Biochemist: The target is an SCP2 domain-containing protein from Candidatus Marsarchaeota group 2: MAVFPSPEWLDNYVEALNSDPEFSRSTKGWVWVILFIVEEDGSKHSPGFLIEIADGVCRGHKYYVDAGSVNSPYRIWGPRQAWLDLIQGRIDPTKALGQGRIHVSANQATLGRFVETAKTLLSCLAAVQSDT

The starting antibody Fv, numbered sequentially along each chain, is: VH: EVQLVQSGAEVKKPGSSVKVSCKASGGTFSNDFISWVRQAPGQGLEWMGGIIVIFGYTNYAQKFQGRVTITADESTSTAYMELSSLRSEDTAVYYCARQNLGTPGQPFYSWGQGTLVTVSS VL: NFMLTQPHSVSESPGKTVTISCTRSSGKIYSKLLYWYQQRPGSAPTTVIYRGTKRRSGVPDRFSGSIDSSSNSASLTISGLKTEDEADYYCQSYYNRLSNMVFGGGTKLTVL

Structural biologist: All structures and outcomes here come from computation, not experiment.

Biochemist: Heavy Y57 rests against target L50. For predicted binding, is heavy Y57->L an improvement or a regression?

Structural biologist: A regression, so the starting design remains our template, the best so far. Leucine finds no stable contact, probably because it lacks the ring's reach.

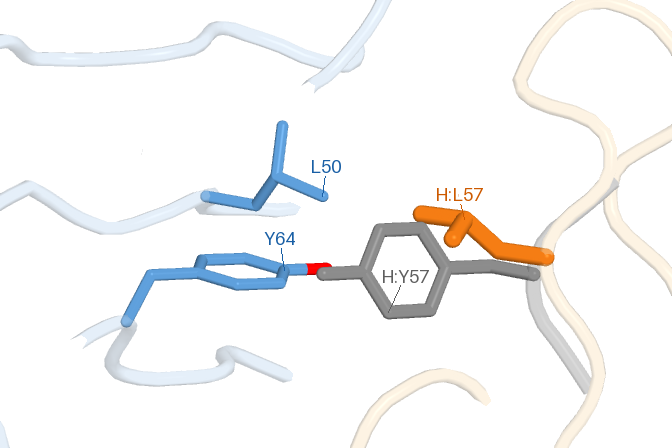
Heavy Y57->L near target L50 and Y64, with the old side chain gray, the new one orange and target residues blue. In every panel, a dashed line is a polar contact in that particular model; the text goes by what most predictions agree on, which may be fewer bonds.

Biochemist: Heavy F33 and light Y94 both touch target R59, the tyrosine with a hydrogen bond. Should heavy F33->Y + light Y94->R keep, gain or lose binding?

Structural biologist: It is predicted to lose a great deal. No reliable pose emerges, so contacts cannot explain why. Arginine beside target R59 might be repelled, but neither substitution is isolated.

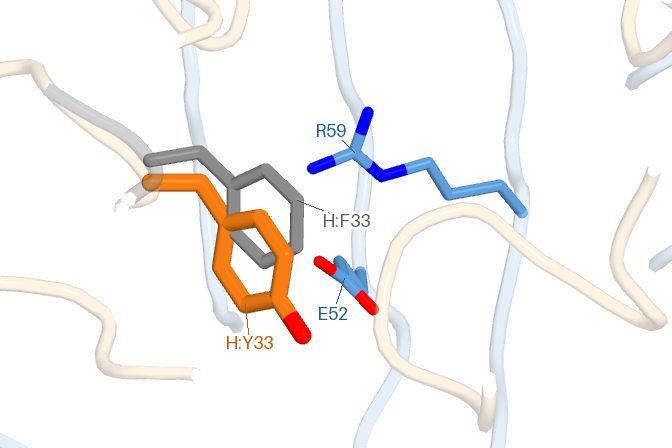
Heavy F33->Y overlaid on the template's pose, with target E52 and R59.

Biochemist: Heavy Y109 only grazes target R59. If I introduce heavy Y109->N, does binding go down?

Structural biologist: Yes, predicted binding drops. Asparagine makes no lasting contact, and light N96 loses its packing against target H61. With so little direct contact at stake, the effect may be indirect.

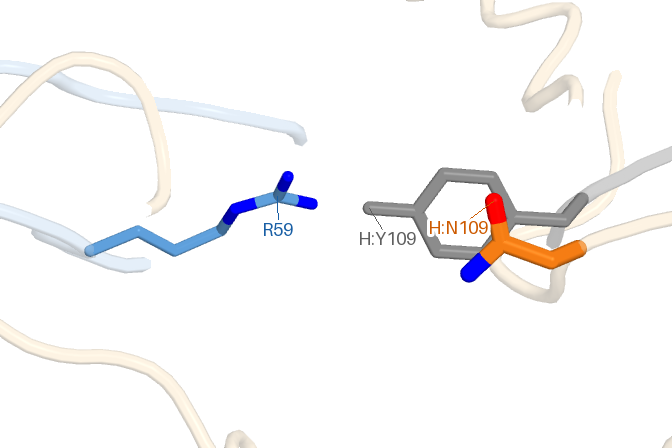
Heavy Y109->N with target R59.

Biochemist: Light N96 lies against target H61, their backbones hydrogen-bonded. Would you class light N96->L as affinity-enhancing, affinity-reducing or neutral?

Structural biologist: Strongly affinity-enhancing in the prediction, and this candidate becomes the template. Leucine keeps the backbone bond and leans on target R59, whose long carbon stem plausibly suits a nonpolar neighbor. Heavy I52 and F55 also gain contact with target V31.

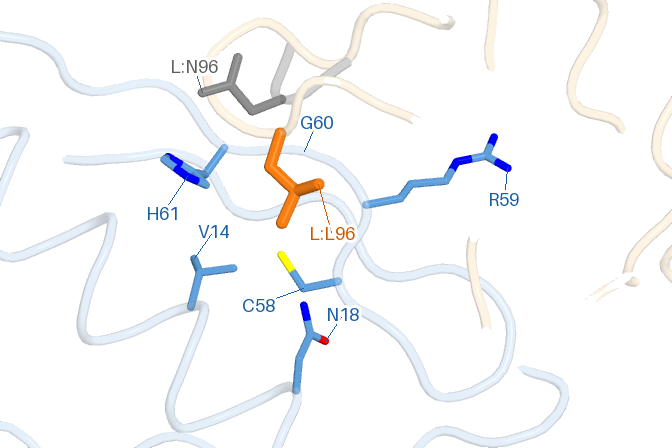
Light N96->L with target R59, G60 and H61.

Biochemist: In this template, heavy N59 hydrogen-bonds to target K62, while light R97 touches target H61 and forms a salt bridge with target D11. Would heavy N59->G + light R97->T hurt binding?

Structural biologist: Yes, it's predicted to hurt badly. Glycine loses contact, threonine merely brushes target R59 through H61, and the pose shifts. Either lost polar interaction could be responsible.

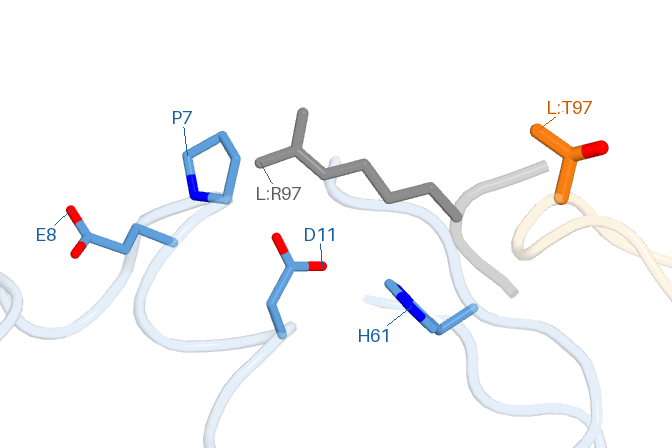
Light R97->T with target D11 and H61.

Biochemist: Heavy Y57 now touches target V33, L50 and E52, and light R97 pairs with target D11. Is heavy Y57->H + light R97->D an improvement or a regression?

Structural biologist: A large predicted regression, with no trustworthy pose to inspect. Aspartate could repel target D11, though the smaller ring at heavy 57 may also matter.

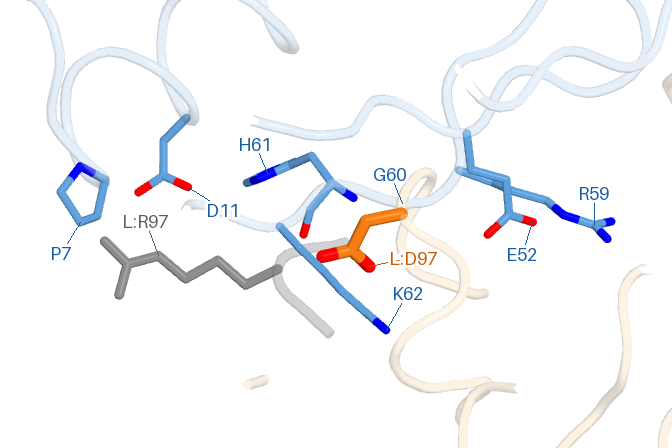
Light R97->D overlaid on the template's pose, with target D11, H61 and K62.

Biochemist: Light K28 forms a salt bridge with target E15, and light L96 lies against target R59. Is light K28->R + light L96->S expected to keep, gain or lose binding?

Structural biologist: Expect a heavy loss. Arginine keeps the charge yet fails to engage target E15. Serine retains a backbone hydrogen bond to target H61 but gives up the packing. Both losses may contribute.

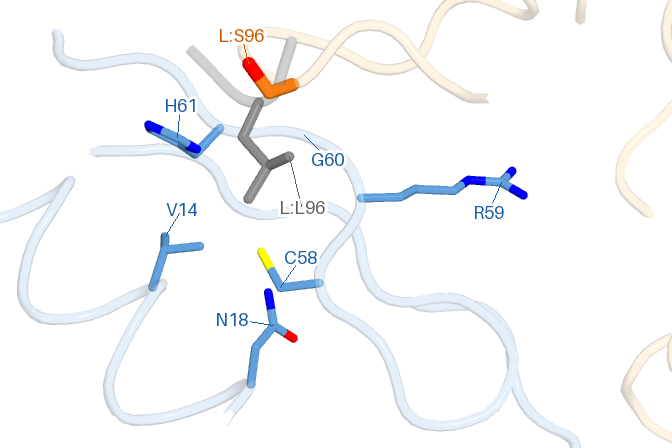
Light L96->S with target R59, G60 and H61.

Biochemist: Heavy F33 sits against target R59. With heavy F33->K, does binding go down?

Structural biologist: Yes, modelled binding drops sharply. Lysine gains a salt bridge with target E52 but brings positive charge close to target R59. That repulsion and the missing ring probably outweigh the new bridge.

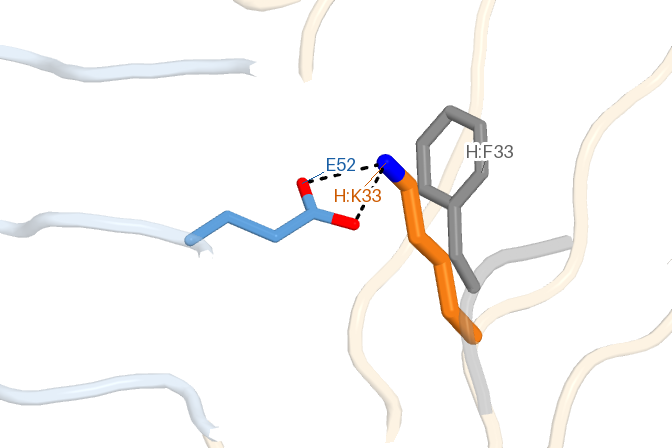
Heavy F33->K with target E52, the old binder overlaid on the new pose.

Biochemist: Take that same ring on target R59, and light R97 on target D11 and H61. How would you classify heavy F33->W + light R97->N?

Structural biologist: As computed, strongly affinity-reducing. Tryptophan reaches target V31 and A54 as well as R59, but asparagine only skims target H61 and K62. The salt bridges to target D11 and E15 both disappear, and the extra packing apparently cannot compensate.

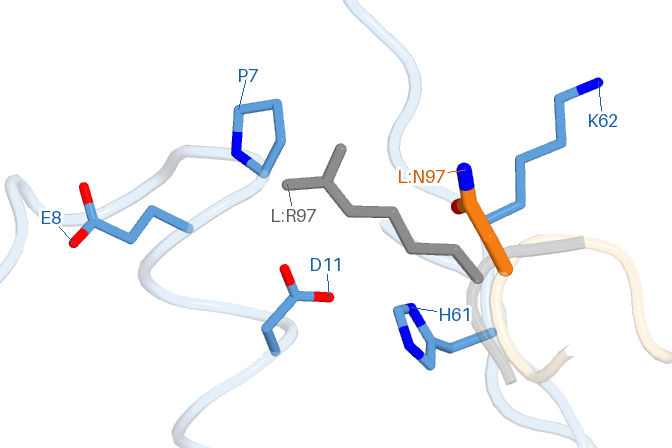
Light R97->N with target D11, H61 and K62.

Biochemist: Heavy Y57 spans target V33, L50 and E52, while heavy T58 hardly reaches target K62. Would heavy Y57->I + heavy T58->I hurt?

Structural biologist: Yes, it's predicted to hurt considerably. Heavy I57 keeps only target V33, heavy I58 has no stable partner, and heavy N59 loses its bond to target K62. As with leucine, a branched aliphatic side chain seems a poor replacement for the broad ring.

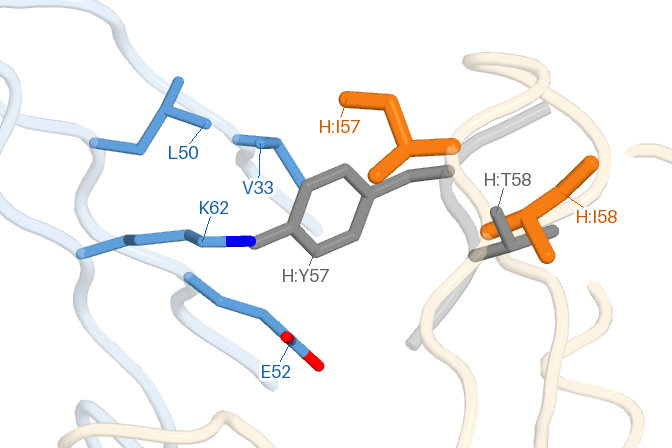
Heavy Y57->I + heavy T58->I with target V33, L50, E52 and K62.

Biochemist: Heavy F55 covers target V31, W32, V33 and Y74. Is heavy F55->V an improvement or a regression over the template?

Structural biologist: A predicted regression. Valine touches just target V33 and P73, and is probably too small to cover this hydrophobic patch.

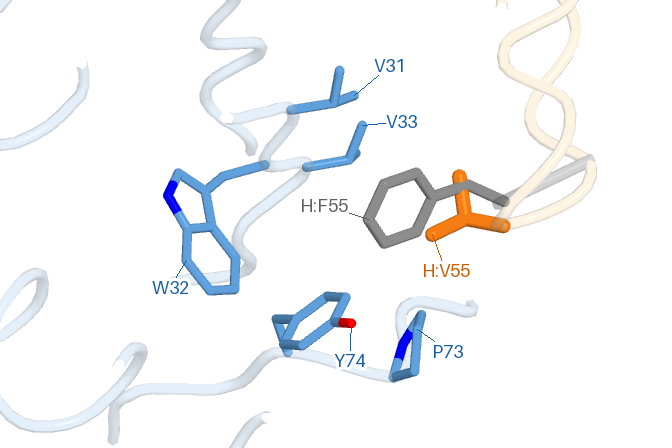
Heavy F55->V with target V31, W32, V33, P73 and Y74.

Biochemist: Light R97 bridges to target D11 and rests on target H61. Should light R97->S alone keep, gain or lose binding?

Structural biologist: It is expected to lose a lot. Serine makes only glancing contact with target R59 through H61. This candidate isolates the position, suggesting that arginine's length and charge matter, which fits the paired substitutions there too.

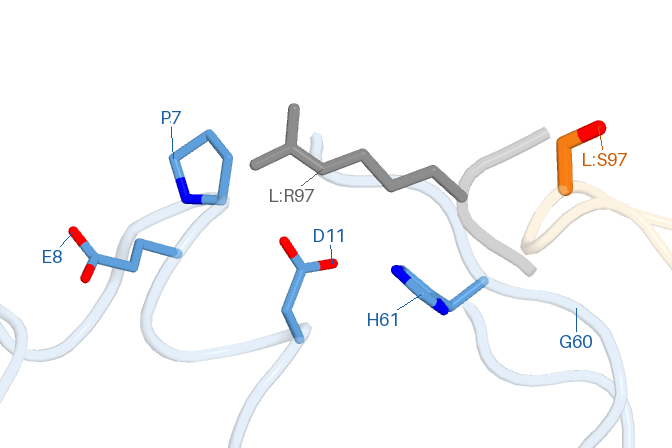
Light R97->S with target D11, G60 and H61.

Biochemist: Light Y30 touches target N18, and light L96 engages target R59 and H61. If I introduce light Y30->N + light L96->H, does binding fall?

Structural biologist: Yes, steeply, in the prediction. Asparagine loses target N18, histidine keeps a backbone bond to target H61 without the packing on R59, and the pose shifts. Lost packing at either site could explain it.

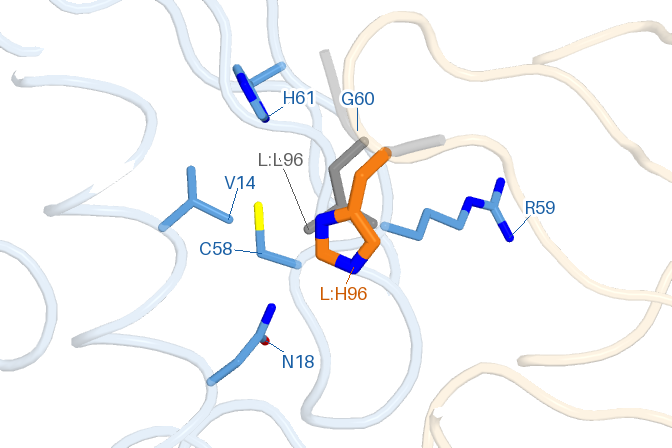
Light L96->H with target N18, R59 and H61.

Biochemist: Heavy F55 sits on target V31, W32, V33 and Y74, while heavy G102 has no regular partner. Is heavy F55->Y + heavy G102->I affinity-enhancing, affinity-reducing or neutral?

Structural biologist: Predicted to be affinity-enhancing, so it becomes the template. Tyrosine keeps the ring's contacts, adds target P73 and hydrogen-bonds to the backbone of target V31. Isoleucine also settles against that valine. Both plausibly help, but their shares cannot be separated.

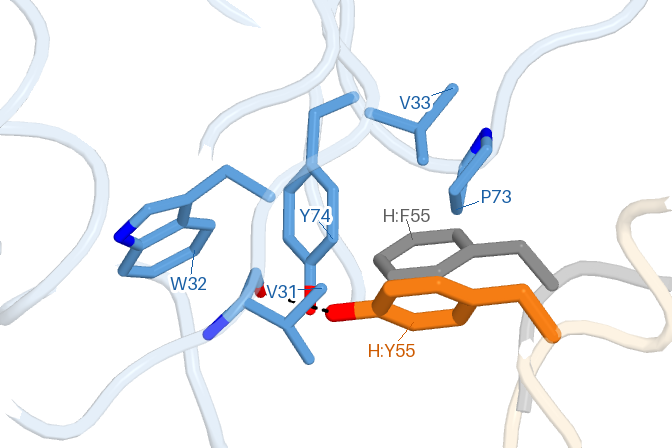
Heavy F55->Y with target V31, W32, V33, P73 and Y74.

Biochemist: Light L96 now lies against target R59 and H61, with its backbone bond intact. Would light L96->T hurt binding?

Structural biologist: Yes, it's predicted to hurt. Threonine keeps that bond and the contact with target R59, but no longer packs against target H61. Being smaller and more polar, it probably fills the site less well.

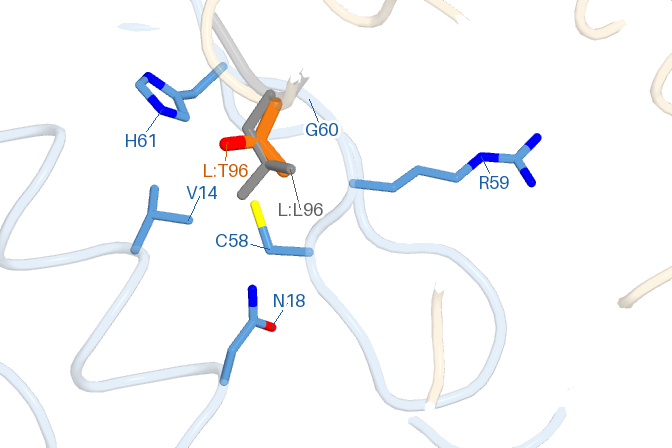
Light L96->T with target R59, G60 and H61.

Biochemist: Which candidate is best overall?

Structural biologist: The one carrying light N96->L + heavy F55->Y + heavy G102->I. Its interface is confidently modelled, and it is predicted to bind far better than the start: VH: EVQLVQSGAEVKKPGSSVKVSCKASGGTFSNDFISWVRQAPGQGLEWMGGIIVIYGYTNYAQKFQGRVTITADESTSTAYMELSSLRSEDTAVYYCARQNLITPGQPFYSWGQGTLVTVSS VL: NFMLTQPHSVSESPGKTVTISCTRSSGKIYSKLLYWYQQRPGSAPTTVIYRGTKRRSGVPDRFSGSIDSSSNSASLTISGLKTEDEADYYCQSYYLRLSNMVFGGGTKLTVL

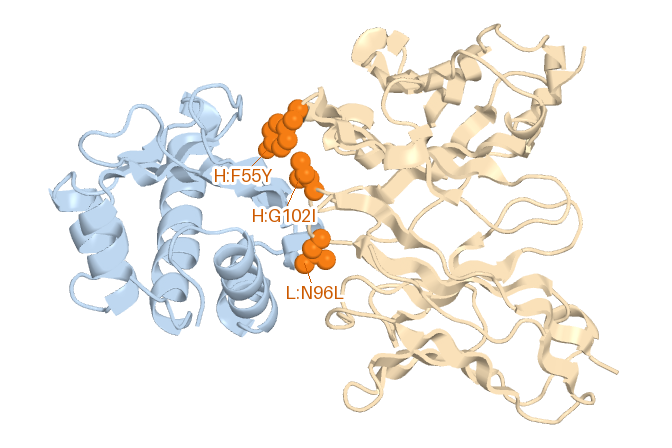
The final complex, with the target pale blue, the binder pale orange and side chains that differ from the start as orange spheres.

Biochemist: So what does this target want from a binder?

Structural biologist: The predictions favor aromatic and nonpolar side chains around target R59, from heavy F33, light Y94 and light L96, with hydrogen bonds to it from light Y94 and heavy Q99. Across target V31, V33, L50 and Y74, they favor tyrosines at heavy 55 and 57, perhaps helped by isoleucine at heavy 102. Target D11 appears to want the long, positive light R97. Light R51 pairs similarly with target D55, though no candidate tests it.

They disfavor positive charge beside target R59, smaller aliphatic replacements for the rings at heavy 55 and 57, polar residues at light 96, and short neutral or acidic ones at light 97.